# Reshaping an antibody Fv against a GrlR family protein

An aspartate stands out as the one acidic side chain in a site rich in proline and glycine loops. It belongs to the target, a GrlR family regulatory protein from Achromobacter. All structures and binding effects here are inferred by computation, not measured.

Target sequence: MLNGLWHLVFQVPGDHGGGAVVIDGGKALGGDAACTYIGKITEQDGEVSGELAIRYVNRAFPPLIPQLPNYTVVVIGRLDGKSLKLVGTLPGVPGAPEISITGTKHTDL

Starting antibody Fv: VH: QVQLQQSGAELVKPGASVKLSCKASGYTFTDHSMNWVRQRPEQGLEWIGWIFPYNGNTQYNEKFKGKATLTTDTSSSTAYMQLSRLTSEDSAVYFCARGPTRYNGAYWGQGTLVTVSA VL: DIVMTQSPATLSVTPGDRVSLSCRASQSIFSALHWYQQKSHESPRLLIKYATTLLSGIPSRFSGSGSGSDFTLSINSVEPEDVGVYYCQNVNKYPLTFGAGTKLELK

Predicted structure:
């Protein structure tokens, strides 16, 4: 079941971060100390896809990808029980790293 | 006071293996990846790989796959690198380093000299 | 692999000189680049992270600039203690390669 409150760990080469997202009916809303995440994440037969708009909103904390405050991440991957394993890419941002995303469901809705 | 204390110098014969250690203190060991870097005489710095003690994930420079194996012991806050099938080309100083993040600076061990002598 | 090309290989200077050290990546690494200084018989010391962020405790005469594939470390008035080798490191894509270094020496 994709609906729920998810704890996410994001990894890029040389750094990592964490955040939380609520997924409900394909709508995804969340954030971390620096950024908000808004978008859509859907699942069919364990295959997950979607996209998130990442907005840098709190200048007290640096964004995971320095000097790139706002972007769209396109995700693909798999749901397995209460676990998500996704890869994020940044279309239209030359040279941007892939983002490895792992998620654990904290609670159902 | 973050500190990375590396094991002492090694003198070994070709074909042998060694296991180098890097003991961390002054921070939560599982919160940060540990990098390993080789410096051969006159050749600069080479990134070997990292291990993330939180989950045991590793990433290796392809050049060092099969040569280097990274492990940790979280109960002792110690990272290890095993180097296998040593040749004279492996003679170098080996550093462990907690690389910088967007929040933190970098911390390096003092280096361990490995000398491979026939 | 991303090749990090540093130039010049050696830079001979007089104290007080303004110097610039170049680092060029073979493909874009955005701003994911660190600059290190290594003095003789010491471990590397981080000067600049993510191309432009000066580390606490590093003298303000050091600065970093650039993004994408072209990066510069500047020292606006060289001091004798700045002698050493300067390395850039790609931290955008694996392997996290270093440049070959620029040796800074006094005339």
């Amino acid at each position: 079941m994709l609906n729920g409150l998810w704890h996410l760990v994001f990894q890029v080469p040389g750094d990592h971060g964490g955040g939380a997202v609520v997924i409900d009916g394909g709508k995804a809303l969340g954030g971390d100390a620096a950024c908000t995440y808004i978008g859509k994440i859907t699942e069919q037969d364990g295959e997950v896809s979607g996209e998130l708009a990442i907005r840098y909103v709190n200048r007290a904390f640096p964004p995971l990808i320095p000097q790139l405050p706002n972007y769209t991440v396109v995700v693909i991957g798999r749901l397995d029980g209460k676990s998500l394993k996704l890869v994020g890419t940044l279309p239209g941002v030359p040279g941007a790293p892939e983002i490895s995303i792992t998620g654990t469901k904290h609670t159902d809705l | 006071q973050v500190q990375l204390q590396q094991s002492g110098a090694e003198l070994v014969k070709p074909g042998a293996s060694v296991k180098l250690s890097c003991k961390a203190s002054g921070y939560t060991f599982t919160d940060h990846s540990m990098n390993w870097v080789r410096q051969r005489p006159e050749q600069g710095l080479e990134w070997i790989g990292w291990i993330f003690p939180y989950n045991g994930n590793t990433q290796y420079n392809e050049k060092f796959k099969g040569k280097a194996t990274l492990t940790t012991d979280t109960s002792s806050s110690t990272a290890y690198m095993q180097l296998s099938r040593l040749t004279s080309e492996d003679s170098a100083v080996y550093f462990c380093a907690r690389g910088p993040t967007r929040y933190n600076g970098a911390y390096w061990g003092q280096g361990t000299l490995v000398t491979v002598s026939a | 692999d991303i090749v990090m090309t540093q130039s010049p290989a050696t830079l001979s200077v007089t104290p007080g000189d303004r110097v610039s050290l170049s680092c060029r990546a073979s493909q874009s690494i955005f701003s994911a680049l660190h600059w290190y200084q290594q003095k003789s018989h010491e471990s590397p010391r981080l000067l600049i992270k993510y191309a432009t962020t000066l580390l606490s405790g590093i003298p303000s005469r050091f600065s970093g600039s650039g993004s994408g594939s072209d990066f510069t470390l500047s020292i606006n008035s060289v001091e004798p203690e700045d002698v050493g080798v300067y390395y850039c490191q790609n931290v955008n894509k694996y392997p996290l390669t270093f440049g070959a270094g620029t040796k800074l020496e006094l005339k």

Numbering runs sequentially along each chain, not by an antibody scheme. Binder residues are marked heavy or light, and all others belong to the target. At the start, heavy R102 in CDR-H3 forms a salt bridge with that aspartate, D15, while light F30 in CDR-L1 rests against I65, L68 and V93. Each design is made from and compared with the parent sequence, the best so far, which changes only when a design is predicted to beat it.

Design 1. Light N92 in CDR-L3 hydrogen-bonds to the G95 backbone and lies against P97. If you try light N92A, what do you anticipate for binding? Result: A predicted improvement, and this becomes the parent sequence. The alanine only grazes P13, G95 and P97, but light S28 now meets P94 and hydrogen-bonds to its backbone. A smaller side chain may let CDR-L1 settle closer to this target loop.

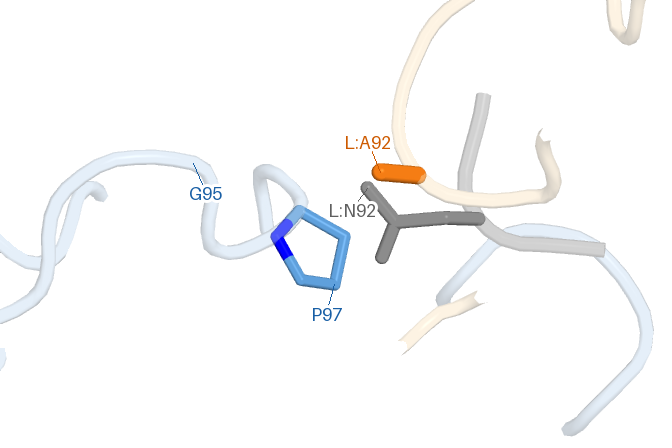
Light N92A beside target G95 and P97, with the old side chain gray, the new one orange and target residues blue. Here and below, any dashes link polar atoms that lie close in one sampled model; the text goes by what most predictions agree on, which may be fewer bonds.

Design 2. Light V91 in CDR-L3 just brushes P13. Can you order light V91Y without worrying about losing binding? Result: Yes, binding is predicted to hold steady, though the replacement is not kept. The tyrosine reaches G14, a contact that apparently adds little by itself.

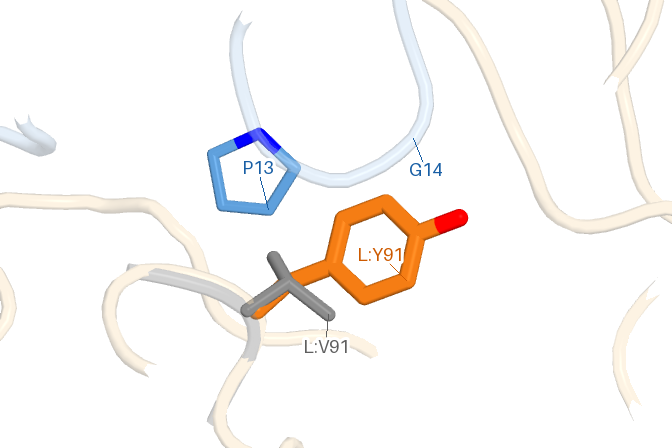
Light V91Y beside target P13 and G14.

Design 3. Heavy Y103 in CDR-H3 rests on P62. Does heavy Y103L bind more tightly than the parent sequence? Result: No, less tightly in the model. Leucine still meets P62, but light S28 no longer sits snugly against P94. Simply offering P62 a hydrophobic neighbor seems insufficient.

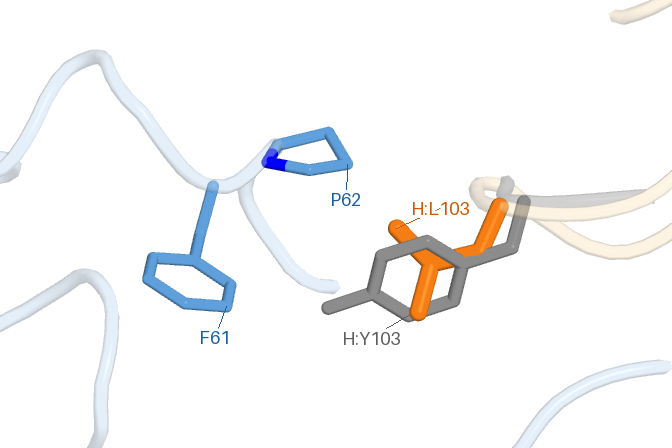
Heavy Y103L beside target F61 and P62.

Design 4. Heavy R102 pairs with D15, hydrogen-bonds to the H16 backbone and lies along P62 and L64. Heavy Y103 touches P62, while light Y94 and light L96 touch P13. Would heavy R102I, heavy Y103Q, light Y94N and light L96A tighten or loosen the grip? Result: Loosen it greatly, the model predicts. No reliable binding arrangement emerges. Losing the salt bridge and the cover over P13 could both contribute.

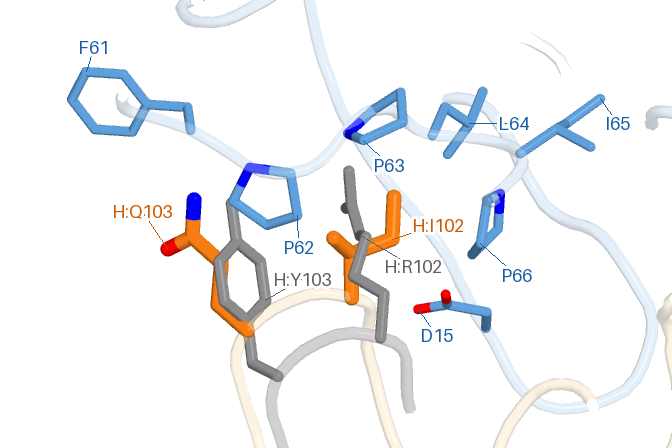
Heavy R102I and heavy Y103Q near target D15, P62 and L64.

Design 5. Heavy H32 has no lasting target contact, heavy Y103 meets P62, light A92 grazes P13, G95 and P97, and light K93 hydrogen-bonds to the A96 backbone. Is the combination of heavy H32Y, heavy Y103R, light A92L and light K93Q an improvement over the parent sequence? Result: No, it is a large predicted step backward. The model cannot place the antibody with confidence. Leucine may crowd the spot where alanine helps, but its effect is not isolated.

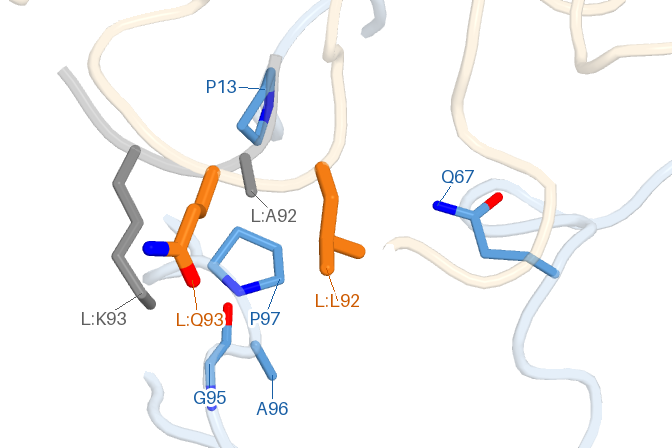
Light A92L and light K93Q near target P13, G95, A96 and P97.

Design 6. Heavy R102 holds D15, light S28 bonds to P94, light T53 brushes Q67, and light Y94 covers P13. What would you expect from heavy R102Q, light S28A, light T53I and light Y94I? Result: A steep decline in predicted binding. There is no dependable structure to inspect. Glutamine lacks the charge that complements D15, and alanine lacks serine's hydroxyl, so either loss might matter.

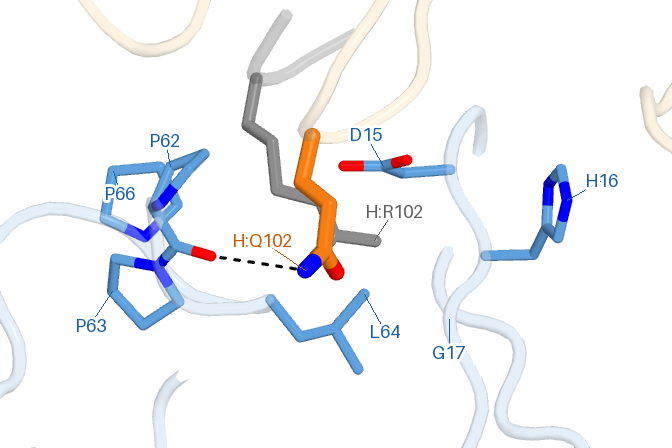
Heavy R102Q near target D15, H16, P62 and L64.

Design 7. Heavy D31 grazes H16, heavy T58 has no stable contact, heavy T101 rests on D15, and light K93 bonds to the A96 backbone. Can you order heavy D31E, heavy T58I, heavy T101S and light K93Y without risking binding? Result: No, predicted binding drops sharply. The tyrosine lies along G95, A96 and P97 and bonds to the G95 backbone, and other gains include hydrogen bonds from heavy E31 to H16 and heavy N55 to Q11. However, heavy S101 scarcely reaches D15, light S28 loses P94, and light F30 loses L68. These losses may outweigh the gains.

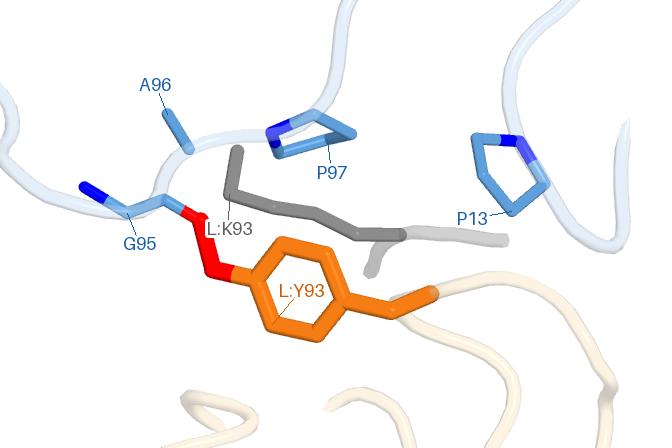
Light K93Y beside target G95, A96 and P97.

Design 8. Light S31 in CDR-L1 hydrogen-bonds to Q67. Does light S31G bind more tightly than the parent sequence? Result: No, about as tightly by prediction, so the serine stays. Glycine makes no lasting contact. The lost bond seems dispensable, perhaps because CDR-L2 also engages Q67.

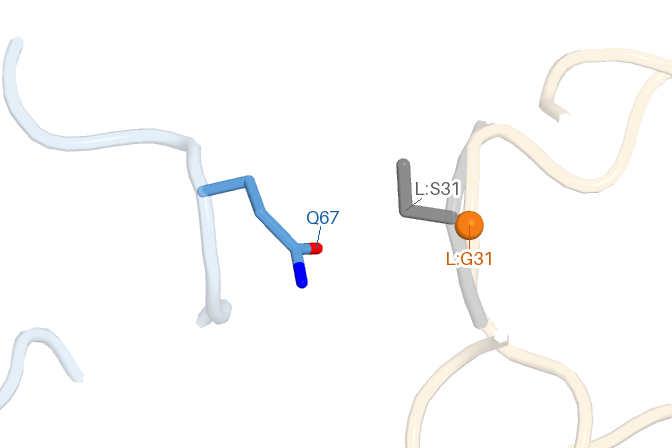
Light S31G beside target Q67.

Design 9. Heavy T101 touches D15, and light Y50 in CDR-L2 rests on P66 with a backbone hydrogen bond to Q67. Light I29 skims G95, and light V91 skims P13. Would heavy T101V, light I29V, light Y50N and light V91A tighten or loosen the grip? Result: Loosen it severely, by prediction. The antibody's placement becomes uncertain. Removing the aromatic ring from P66 is one plausible cause among several.

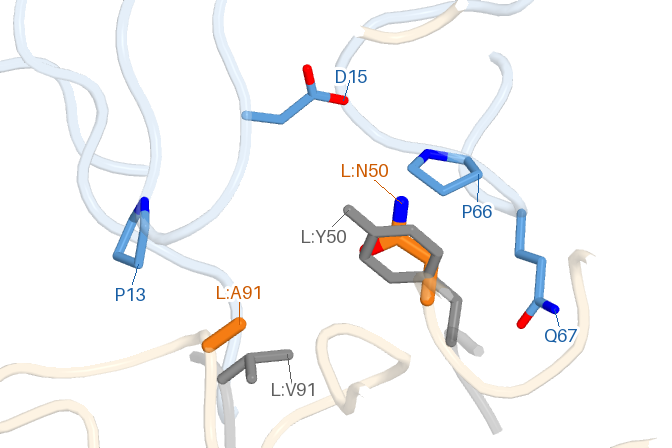
Light Y50N and light V91A near target P13, P66 and Q67.

Design 10. Heavy R102 pairs with D15, heavy Y103 meets P62, light I29 brushes G95, and light Y50 engages P66 and Q67. Do heavy R102V, heavy Y103V, light I29N and light Y50S improve on the parent sequence? Result: No, they are a major computed setback. No trustworthy complex results. Short side chains probably cannot replace the arginine's charge and reach or the tyrosines' broad faces.

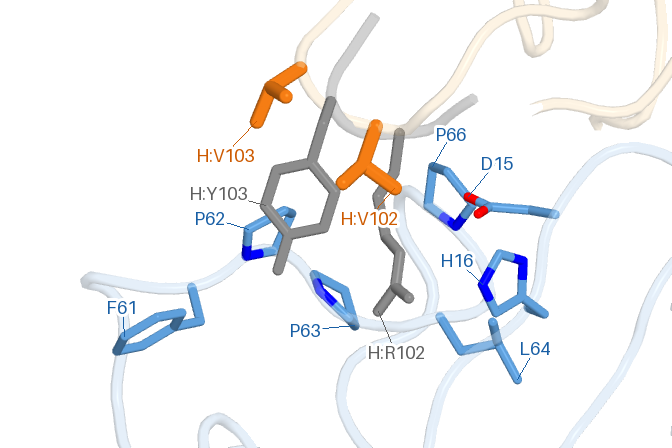
Heavy R102V and heavy Y103V, laid onto the parent sequence's pose, near target D15, H16 and P62.

Design 11. Light L96 in CDR-L3 sits against P13. If you try light L96N, what outcome do you anticipate? Result: A large decline in predicted binding. Asparagine hardly reaches P13, and light S28 loses its close fit against P94. A polar amide likely suits the proline ring and its surroundings poorly.

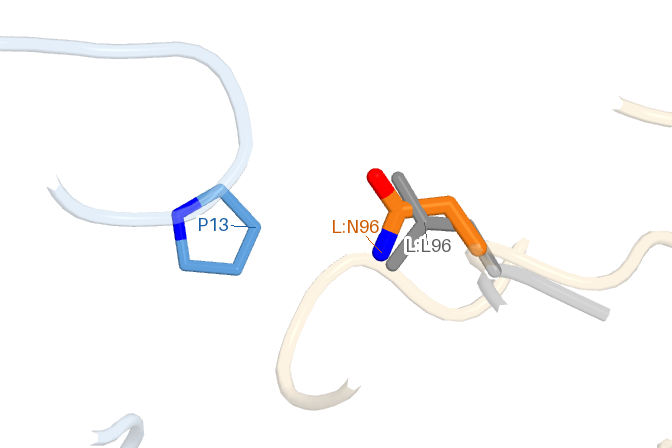
Light L96N beside target P13.

Design 12. Heavy G99 has no stable contact, light T53 brushes Q67, light A92 grazes P13, G95 and P97, and light Y94 covers P13. Can you safely order heavy G99S, light T53E, light A92N and light Y94F? Result: No, binding is expected to drop. The serine meets G14, the glutamate skims P66, the phenylalanine keeps P13, and heavy N55 bonds to Q11. Light N92 regains its original contacts, while light S28 loses its close fit against P94. Reversing design 1 may explain some of the decline.

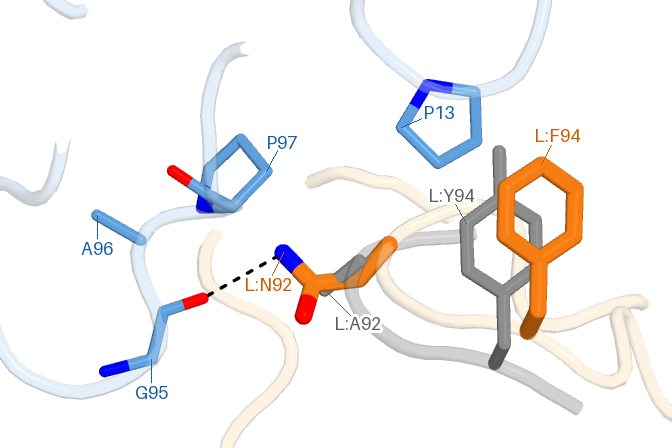
Light A92N and light Y94F near target P13, G95 and P97.

Design 13. Heavy Y103 meets P62, light S31 bonds to Q67, light A32 has no lasting contact, and light V91 brushes P13. With heavy Y103R, light S31T, light A32M and light V91Y, does the antibody bind more tightly than the parent sequence? Result: Yes, more tightly in the model, and all four replacements carry forward. Arginine keeps P62, threonine both bonds to and presses against Q67, methionine reaches P97, and tyrosine meets G14. Fuller packing may explain the gain, though no single replacement can take credit, and light V91Y alone is predicted to change little.

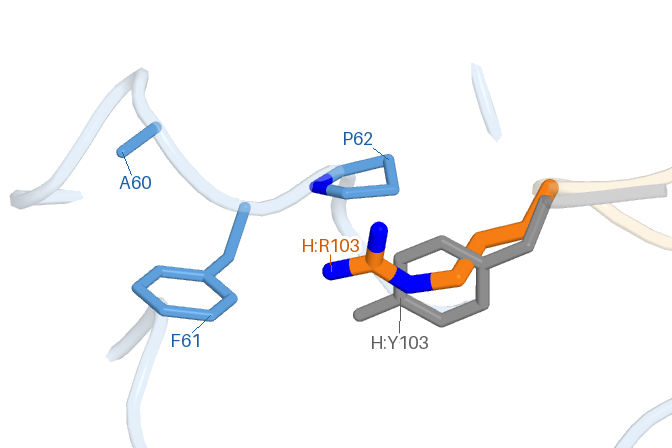
Heavy Y103R beside target A60, F61 and P62.

Design 14. Light T31 and light Y50 bond to Q67, with the tyrosine also on P66. Light T53 skims Q67, and light L96 now only grazes P13. Would light T31L, light Y50S, light T53P and light L96F tighten or loosen the grip? Result: Loosen it greatly, the model predicts. No convincing arrangement is found. Disrupting the surface that faces P66 and Q67 is a possible reason.

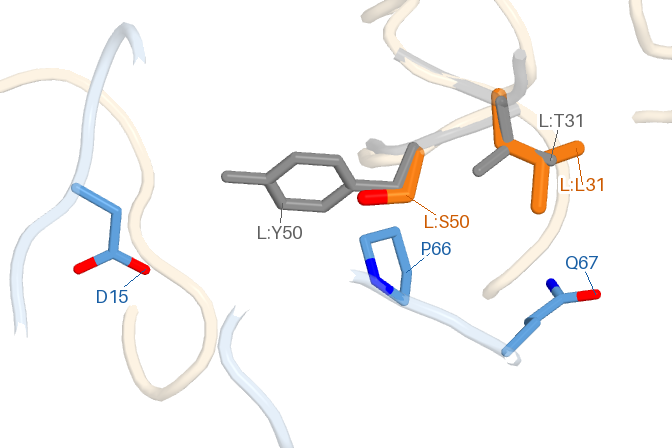
Light Y50S and light T31L near target P66 and Q67.

Design 15. Heavy S33 in CDR-H1 and heavy G99 in CDR-H3 lack stable contacts, heavy F52 in CDR-H2 rests on H16, and light Y94 covers P13. Is the combination of heavy S33D, heavy F52L, heavy G99S and light Y94F an improvement over the parent sequence? Result: Yes, a predicted improvement, and all four are kept. The serine sits against G14, the aspartate grazes it, the leucine brushes Q11, and the phenylalanine holds P13. Light T31 and light K93 lose their hydrogen bonds to the target. The contacts do not readily explain the gain, especially as heavy G99S and light Y94F also occur in design 12.

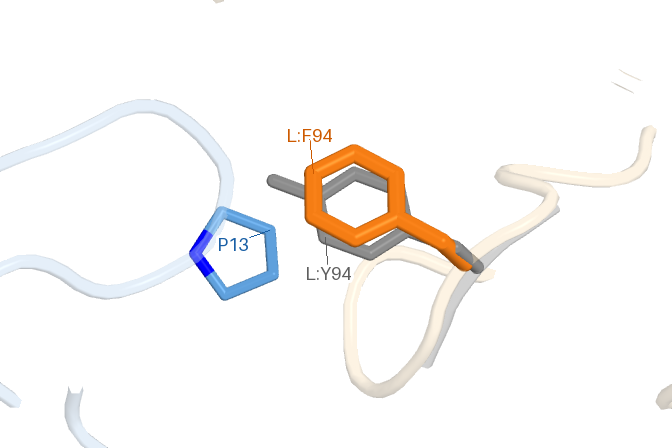
Light Y94F beside target P13.

Design 15 is the best overall and is predicted to bind far better than the start. It carries heavy S33D, F52L, G99S and Y103R, with light S31T, A32M, V91Y, N92A and Y94F.

Final sequence: VH: QVQLQQSGAELVKPGASVKLSCKASGYTFTDHDMNWVRQRPEQGLEWIGWILPYNGNTQYNEKFKGKATLTTDTSSSTAYMQLSRLTSEDSAVYFCARSPTRRNGAYWGQGTLVTVSA VL: DIVMTQSPATLSVTPGDRVSLSCRASQSIFTMLHWYQQKSHESPRLLIKYATTLLSGIPSRFSGSGSGSDFTLSINSVEPEDVGVYYCQNYAKFPLTFGAGTKLELK

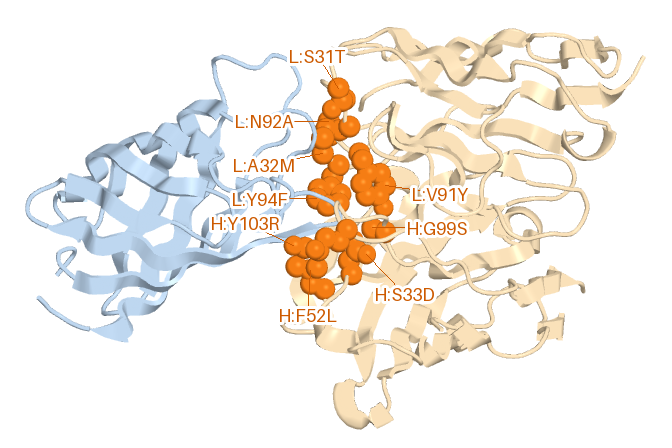
The whole final complex, with the target pale blue, the binder pale orange and side chains that differ from the start as orange spheres.

What does this target want from a binder? The predictions favor a charged anchor amid close packing on its loops. Heavy R102 pairs with D15 and bonds to the H16 and P62 backbones, with heavy T101 alongside. Aromatic rings cover the nonpolar patches: light F30 on I65, L68 and V93, light Y50 on P66, and light Y91 and light F94 around P13. Light S28 offers P94 a hydrogen bond, and light M32 reaches P97.

Single replacements favor a small alanine at light 92, hydrophobic leucine over asparagine at light 96, and tyrosine over leucine at heavy 103, where arginine also serves in a suitable combination. The predictions discourage removing heavy R102 or light Y50, although that evidence comes only from grouped replacements. They also warn against gaining new contacts at the expense of the fit between CDR-L1 and the target.